User: The target is a cupin domain-containing protein from Bacteroidota.

Target sequence: MSDVIFEPKARNSWHSHPGGQILIATAGKGYYQEKGKPIQVLNPGDVVAIPADVVHWHGANSDSGFTHIAINTKVHLGATQWYAPVTEEEYNHK

Starting binder: SNYYYHAGGDGHYSPEPFAPLPGATFLRIVRNLIRKARRIDPYVLLGLYRARRRAVQQVRSPRMRRRIERALRRFRAVVERLLRQQ

A model of the two together, with the target as the first chain:
Amino acid sequence: MSDVIFEPKARNSWHSHPGGQILIATAGKGYYQEKGKPIQVLNPGDVVAIPADVVHWHGANSDSGFTHIAINTKVHLGATQWYAPVTEEEYNHK
Amino acid sequence: SNYYYHAGGDGHYSPEPFAPLPGATFLRIVRNLIRKARRIDPYVLLGLYRARRRAVQQVRSPRMRRRIERALRRFRAVVERLLRQQ
Repeated sequence: MSDVIFEPKARNSWHSHPGGQILIATAGKGYYQEKGKPIQVLNPGDVVAIPADVVHWHGANSDSGFTHIAINTKVHLGATQWYAPVTEEEYNHK
Repeated sequence: SNYYYHAGGDGHYSPEPFAPLPGATFLRIVRNLIRKARRIDPYVLLGLYRARRRAVQQVRSPRMRRRIERALRRFRAVVERLLRQQ
């Protein structure tokens, strides 16, 4: 278990976890989005329990960094499945 | 684990957090873990409870520490109940 740190505007690609994942926001301001749903803002103290196989991304807002703890669960079910990068348009979705 | 980054930047791991969490953030984490407990593996919750219990000593405000300790008692009770239902 370790902190993951994003610089402003940094984000990972669309991805999913066959065993699910838990994110715990600890500092800064982040974004989390499941495919087909609106972007959710993450503030320090927020917890996201990401279900198995749900395609999503997370990263920092445009103005500040974002730090969170990541806990991968049921890791024996397989590795992270990676998809396309999150485009500027997707990241900035009005 | 590894993240795949293509445009605009990267996340990176800090191998150890070096600063304690602000008390308000700590309390909020515990409360949110309680709210989401049924969506989380009870053994993962037990580990999170133990980690948070050990970290309470880093909270300098006695008033905030008492609030966090009360929330941790509720969290423990939830975790114990979920473990019995396994």

All structures and binding effects discussed here are computed, not measured.

What would you expect Leu33Asn to do to the strength of binding, if anything?

Advisor: It is predicted to weaken it greatly. Leu33, in the binder's first helix, rests against target Val47, and with asparagine no reliable bound arrangement emerges. A polar amide probably suits that nonpolar contact poorly. The starting binder remains the working design.

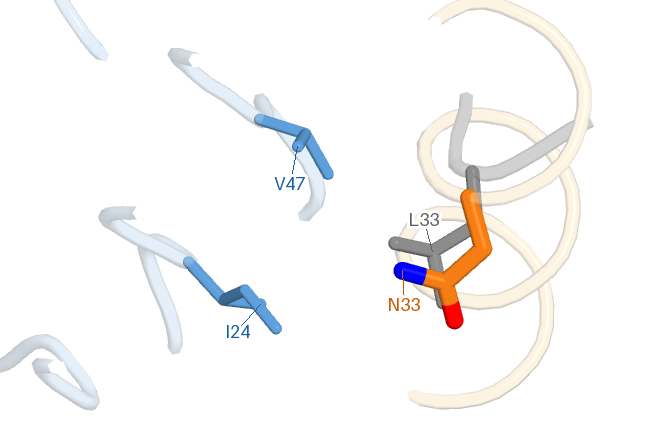
Leu33Asn overlaid on the earlier pose, with the old side chain gray, the new one orange, and target Ile24 and Val47 blue. Throughout, dashed lines are the polar contacts of just the one model drawn; the text follows the consensus of the predictions, so the two can differ.

User: Which direction does predicted binding move with Asp10Gly?

Advisor: Upward. The binder's loop aspartate only grazes target Ile5, Phe6 and Ala10. Glycine forms a backbone-to-backbone hydrogen bond with target Arg11, and the binder shifts position. Glycine's flexibility may let the main chain reach this partner. The replacement joins the working design.

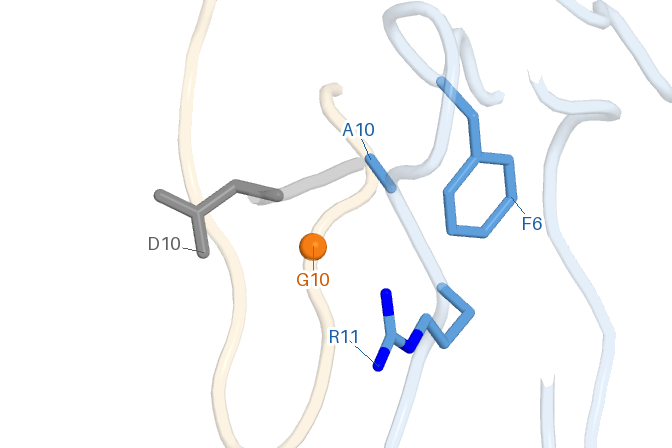
Asp10Gly with target Phe6, Ala10 and Arg11.

User: Can you tell me whether Thr25Arg improves or worsens binding?

Advisor: It worsens predicted binding sharply and is not kept. Thr25, in the binder's first helix, sits against target Pro44, while the arginine design cannot be placed with confidence. The long, charged side chain may not fit there.

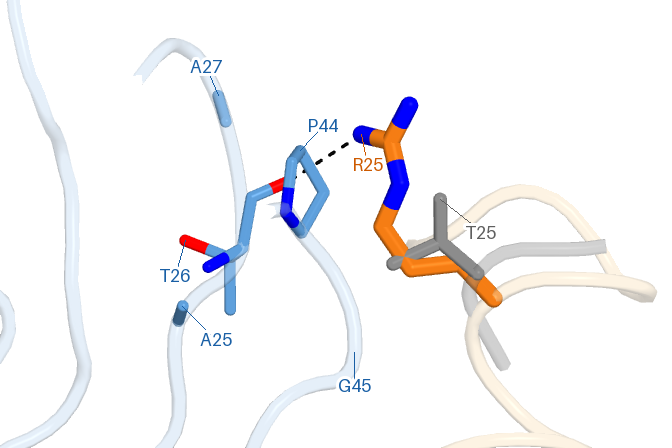
Thr25Arg with target Thr26, Pro44 and Gly45.

User: Do Gly11Asp, Leu33Ala and Asp41Pro together reduce affinity?

Advisor: Yes, predicted affinity falls steeply, so none is kept. Binder loop residues Gly11 and Asp41 only brush the target, at Val4 to Phe6 and at Lys74 respectively, while binder Leu33 meets target Val47. Afterward there is no dependable model of the complex. Losing leucine is again a plausible cause, but either loop replacement could contribute.

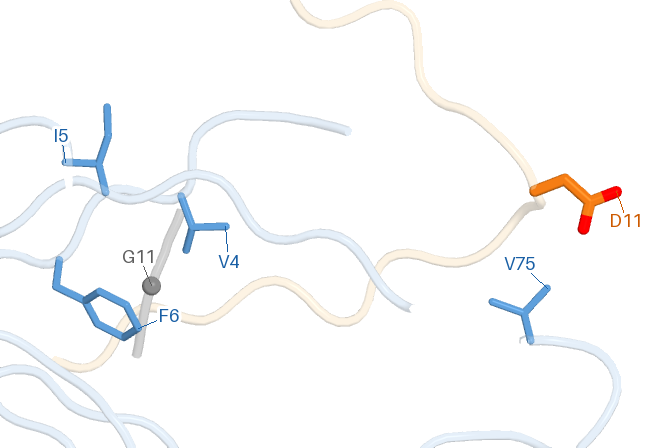
Gly11Asp overlaid on the earlier pose, with target Val4, Ile5, Phe6 and Val75.

User: Were the binder to carry His12Glu, Pro17Tyr and Arg52Met, how would it fare against the working design?

Advisor: Far better, by prediction, and this becomes the working design. Binder loop residue Pro17 has no stable contact, whereas tyrosine hydrogen-bonds to the backbone of target Met1 and lies against Met1, Ser2, Asp3 and Ile69. Binder His12 has a backbone bond and packing with target Ile5; glutamate merely skims target Met1. Position 52, in the second helix, makes no lasting contact either way.

The binder shifts, losing the backbone bonds from its Gly10 and Ser14, while its first-strand Tyr3, Tyr4 and Tyr5 gain target Phe6, Ile5 and Val4. The new aromatic ring is a tempting explanation, but no replacement is tested alone.

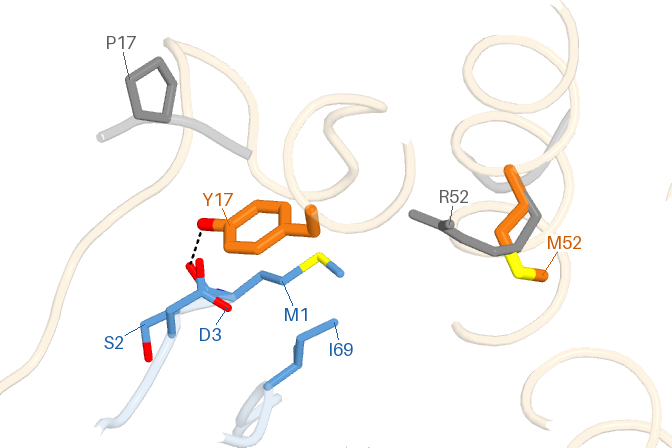
Pro17Tyr and Arg52Met, with the old binder overlaid on the new pose, beside target Met1, Ser2, Asp3 and Ile69.

User: What would you expect from Tyr3Phe, Tyr5His and Leu48Asp?

Advisor: Weaker predicted binding, so the working design stands. Binder positions 3 and 5 trade contacts with target Phe6, Asn12 and Val4 for backbone bonds and packing with Glu7 and Ile5. In the second helix, Leu48 nestles against target Met1, Ile24 and Ile71, a patch aspartate hardly reaches. A charge beside those nonpolar residues may outweigh the new bonds.

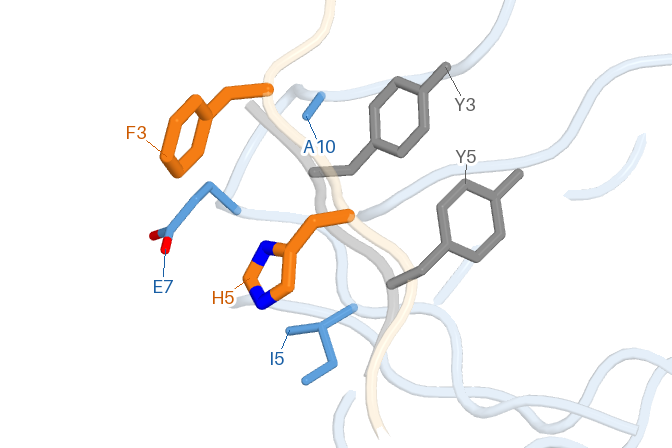
Tyr3Phe and Tyr5His, with the old binder overlaid on the new pose, beside target Ile5, Glu7 and Ala10.

User: Which way does binding move with Tyr4Ile, Thr25Val and Asn32Ser?

Advisor: It stays about flat in the prediction, and none is adopted. Binder position 4 exchanges packing against target Ile5 for a backbone bond to it. Valine, shaped much like threonine, still meets target Pro44. Serine preserves asparagine's hydrogen bond to the target Gly45 backbone and its contact with Val47, suggesting that another small polar residue can serve.

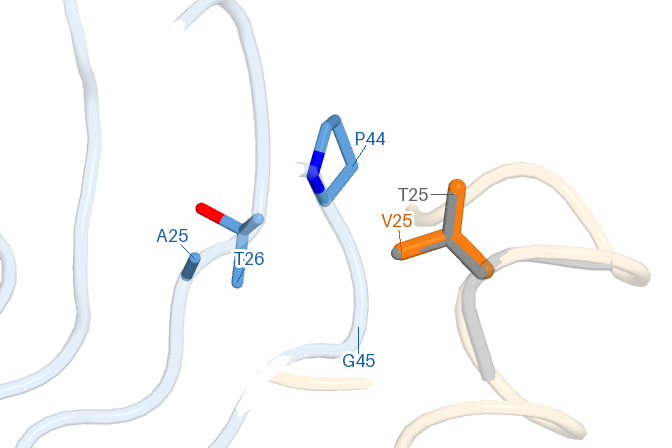
Thr25Val with target Thr26, Pro44 and Gly45.

User: Do Glu16Arg, Tyr17Leu and Thr25Val improve or worsen binding?

Advisor: Neither; the prediction looks neutral, and the working design stays. Binder position 16 still has no steady partner, and Val25 holds target Pro44. Leu17 loses tyrosine's hydrogen bond but covers the same four target residues, so packing may matter more there. The binder's first strand also loses contacts with target Val4, Ile5 and Phe6.

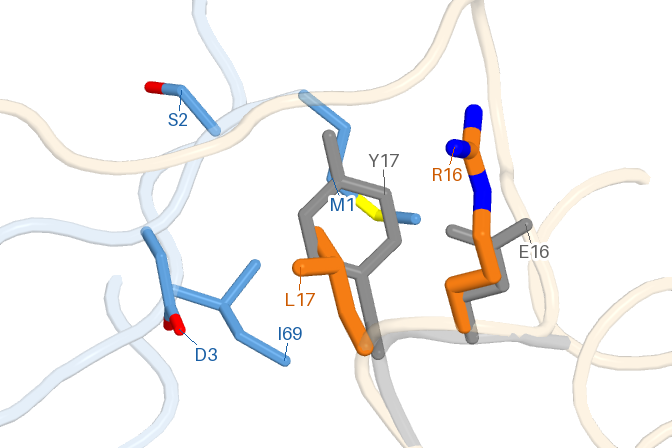
Tyr17Leu and Glu16Arg with target Met1, Ser2, Asp3 and Ile69.

User: Does Ile29Met reduce affinity?

Advisor: No, predicted affinity is about the same, and isoleucine stays. In the binder's first helix, it touches target Ile24 and Gly45. Methionine keeps Ile24, which may be enough nonpolar contact. The binder's first strand meanwhile trades target Val4, Ile5 and Phe6 for contacts with Glu7 and Ala10.

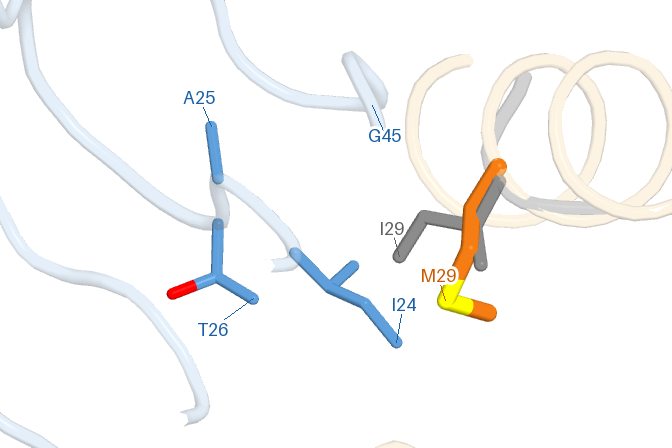
Ile29Met with target Ile24, Thr26 and Gly45.

User: Do Ser1Tyr, Glu12Met and Ile40Tyr hurt binding?

Advisor: Yes, they are predicted to hurt it and are dropped. Binder Tyr1 packs against target Lys9 and Ala10, where serine hardly engages, and position 12 still only skims target Met1. Binder loop residue Ile40 meets target Ile22 and Ala49; tyrosine adds Val47, while binder Lys36 loses its packing there. The ring may crowd the lysine, though its effect is not isolated.

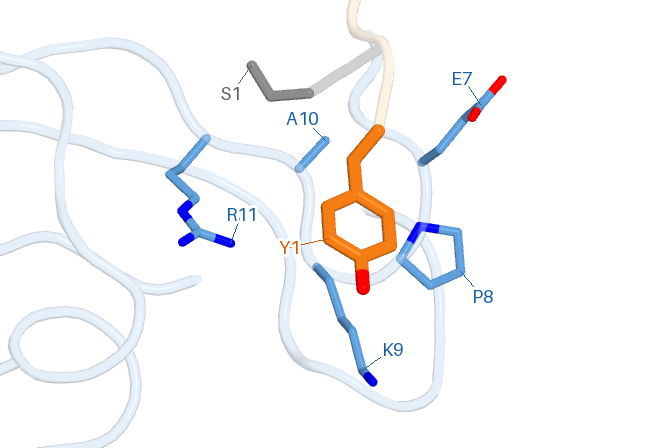
Ser1Tyr with target Lys9, Ala10 and Arg11.

User: How would a design with Ser1Phe, Tyr5Asn and Arg39Lys fare?

Advisor: It is predicted to be on par with the working design, which stays. Binder Phe1 settles against target Lys9, Ala10 and Arg11, and position 5 swaps packing with target Val4 for a hydrogen bond to Ser2. Position 39, in the first helix, grazes target Ala49 either way. The extra contact at the binder's tip brings no evident net gain.

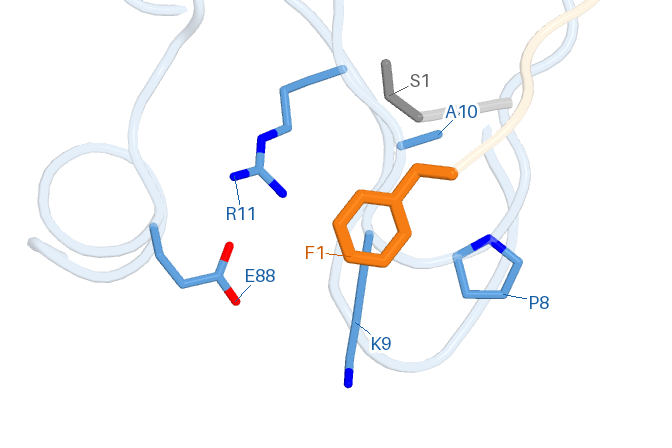
Ser1Phe with target Lys9, Ala10 and Arg11.

User: What would you expect Asn32Ile to do?

Advisor: Weaken predicted binding severely, so asparagine stays. Binder Asn32 hydrogen-bonds to the backbone of target Gly45 and touches Val47; isoleucine yields no trustworthy complex. Its side chain cannot make that bond, which serine retains in the earlier neutral design. The missing bond is a likely cause, though branched bulk may also matter.

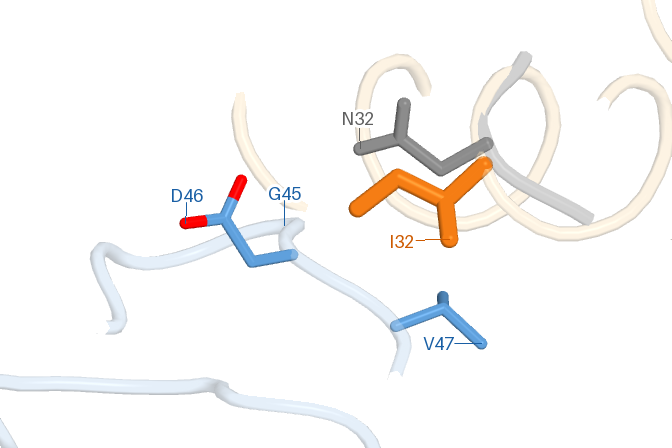
Asn32Ile overlaid on the earlier pose, with target Gly45, Asp46 and Val47.

User: Which direction does binding take with Ser1Phe, Tyr17Arg and Leu48Trp?

Advisor: Far downward in the prediction, and none is kept. Binder position 1 remains marginal. Arg17 forms a salt bridge with target Asp3 and keeps Ile69, but gives up Met1 and Ser2. Binder Trp48 trades target Met1 for Ile22, and binder Phe18 loses Met1 too. Dismantling the packing around that methionine may cost more than the salt bridge returns.

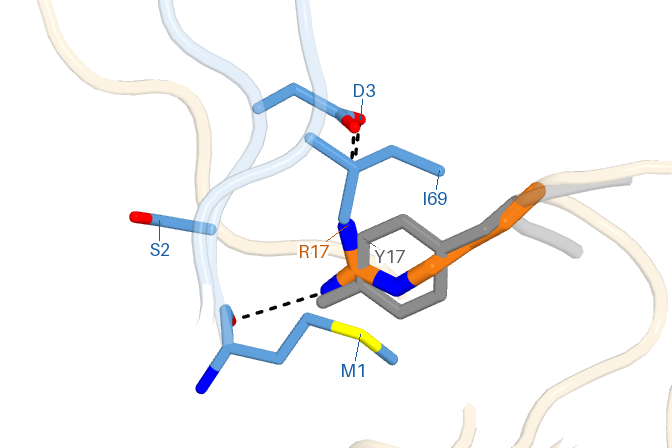
Tyr17Arg with target Met1, Ser2, Asp3 and Ile69.

User: Does Glu12Trp improve or worsen binding?

Advisor: Neither, as modelled, so glutamate stays. Both side chains only brush target Met1, suggesting that this loop position now contributes little. The binder's first strand rearranges, losing target Val4 and Ile5 and gaining a backbone bond to Glu7.

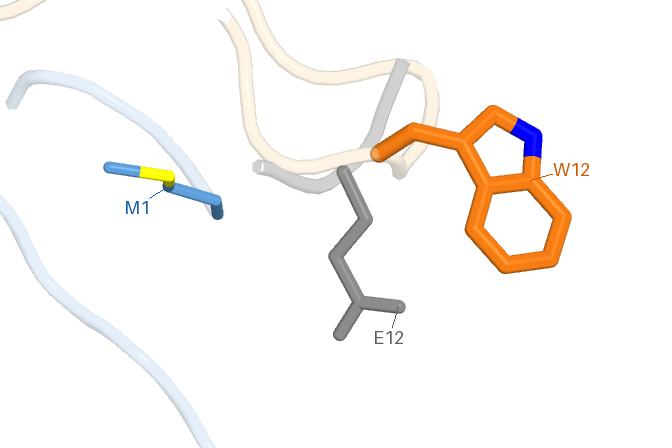
Glu12Trp with target Met1.

User: Do Tyr4Phe, Phe18His and Ile40Tyr reduce affinity?

Advisor: Yes, the computed drop is large, and they are set aside. Binder position 4 loses target Ile5, and Tyr40 again adds target Val47. Binder loop residue Phe18 lies against target Met1 and Ile69, whereas histidine hydrogen-bonds to Asp3. The binder shifts, and its Tyr17 also lets go of Met1. Poorer nonpolar cover there may contribute, alongside the other replacements.

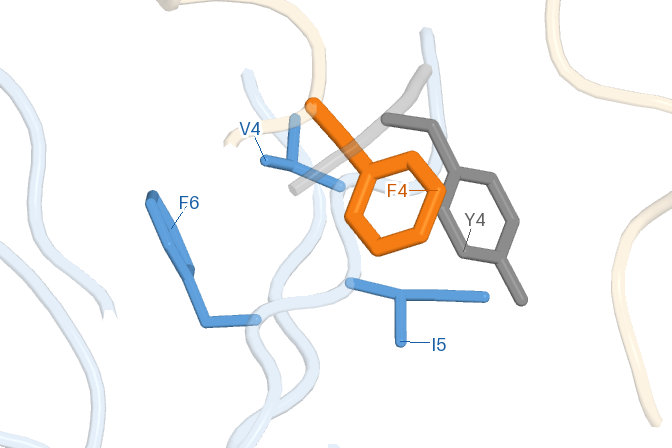
Tyr4Phe with target Val4, Ile5 and Phe6.

User: Do Ser1Lys, Tyr4Met and Glu12Leu hurt binding?

Advisor: No, predicted binding is essentially unchanged, and the working design stands. Binder positions 1 and 12 remain peripheral, and position 4 moves from target Ile5 to Val4. Binder Tyr3 and Tyr5 lose target Phe6 and Val4, again suggesting an adaptable strand.

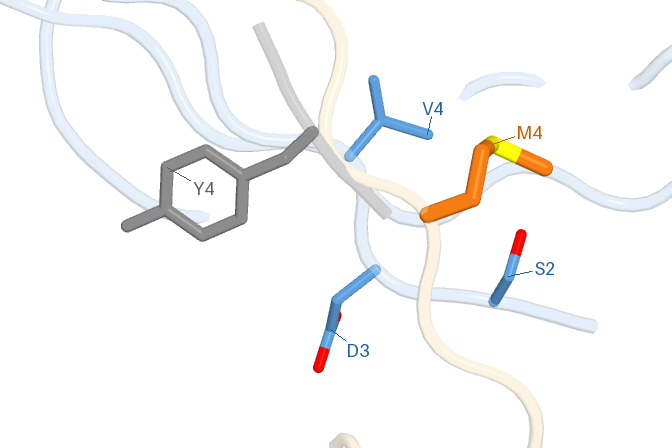
Tyr4Met, with the old binder overlaid on the new pose, beside target Ser2, Asp3 and Val4.

User: Were the binder to carry Ile29Lys, how would it fare?

Advisor: Far worse, by prediction, so isoleucine stays. Its contacts with target Ile24 and Gly45 give way to a complex too uncertain to interpret. Since the similarly long methionine is tolerated, the likely problem is burying a charge against Ile24.

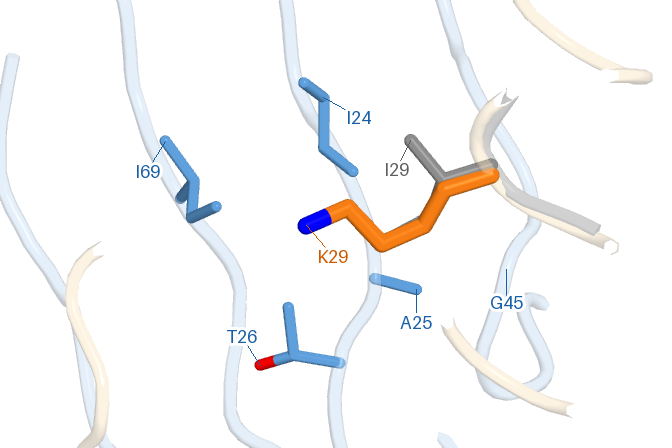
Ile29Lys overlaid on the earlier pose, with target Ile24, Gly45 and Ile69.

User: What would you expect His6Tyr, Tyr13Phe and Arg28Phe to do?

Advisor: Probably nothing to predicted binding, and they are not adopted. Binder strand position 6 goes from grazing target Ser2 to packing against it, and loop position 13 keeps target Met1. In the first helix, Phe28 retains target Gly45 but loses arginine's salt bridge to Asp46 and hydrogen bond to the Pro44 backbone. Those bonds seem dispensable, unless the other replacements compensate.

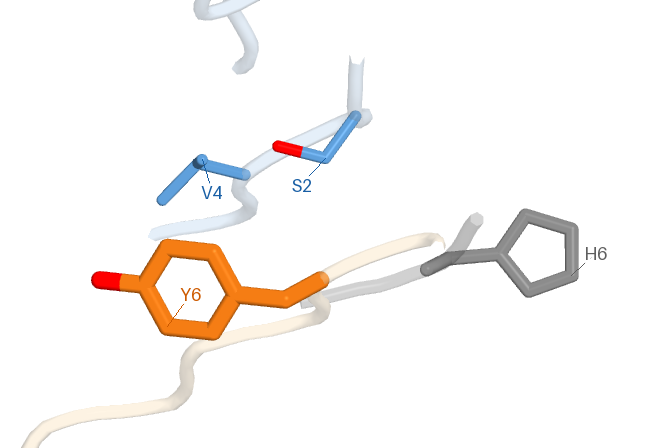
His6Tyr, with the old binder overlaid on the new pose, beside target Ser2 and Val4.

User: Which way does binding move with Asn2Glu, Tyr5Thr and Phe18Gln?

Advisor: Downward in the prediction, so none is kept. Binder position 2 loses its hydrogen bond and packing with target Glu7, perhaps through charge repulsion, and position 5 loses target Val4. Binder Gln18 only skims target Asp3 instead of covering Met1 and Ile69. The binder shifts, as in the His18 design, hinting that phenylalanine helps seat this loop.

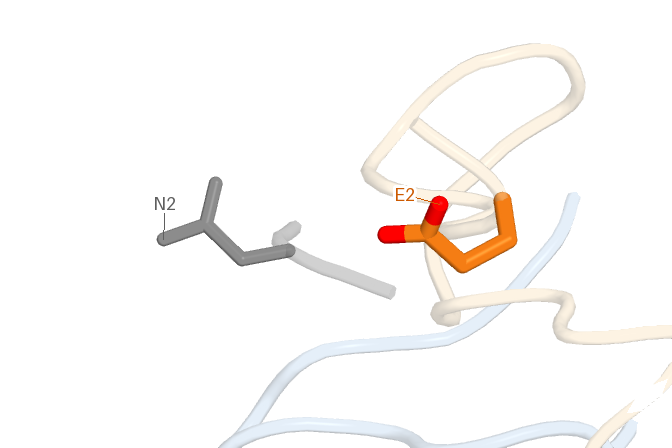
Asn2Glu, with the old binder overlaid on the new pose and no target residue near enough to draw.

User: Which design is best overall?

Advisor: The one carrying Asp10Gly, His12Glu, Pro17Tyr and Arg52Met. It is predicted to bind far better than the starting binder, with a confidently modelled interface.

Its sequence: SNYYYHAGGGGEYSPEYFAPLPGATFLRIVRNLIRKARRIDPYVLLGLYRAMRRAVQQVRSPRMRRRIERALRRFRAVVERLLRQQ

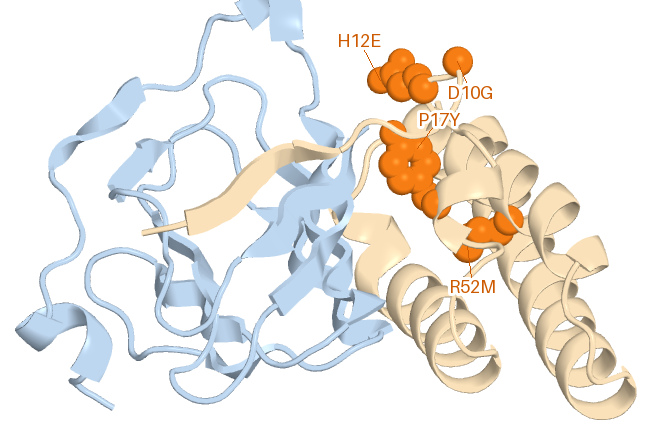
The whole final complex, with the target pale blue, the binder pale orange and side chains that differ from the start as orange spheres.

User: What does this target want from a binder?

Advisor: The predictions favor a first helix fitted closely to target Ile24 and Pro44 through Val47. On the binder, that means compact threonine or valine at 25, nonpolar isoleucine or methionine at 29, a small hydrogen-bonding residue at 32, and leucine at 33. Binder Lys36 also bonds to the target Val47 backbone, though it is never varied.

They also favor nonpolar cover over target Met1, Ile69 and Ile71, from binder tyrosine or leucine at 17, phenylalanine at 18 and leucine at 48, although this evidence comes from combined replacements. Glycine at 10 helps in the starting binder. Positions 1 and 12 and much of the first strand appear more permissive.

The clearest things to avoid are arginine at 25, lysine at 29, isoleucine at 32 and asparagine at 33. Designs with arginine at 17, polar residues at 18, alanine at 33, tyrosine at 40, or aspartate or tryptophan at 48 also have weaker predicted binding, with the blame less certain.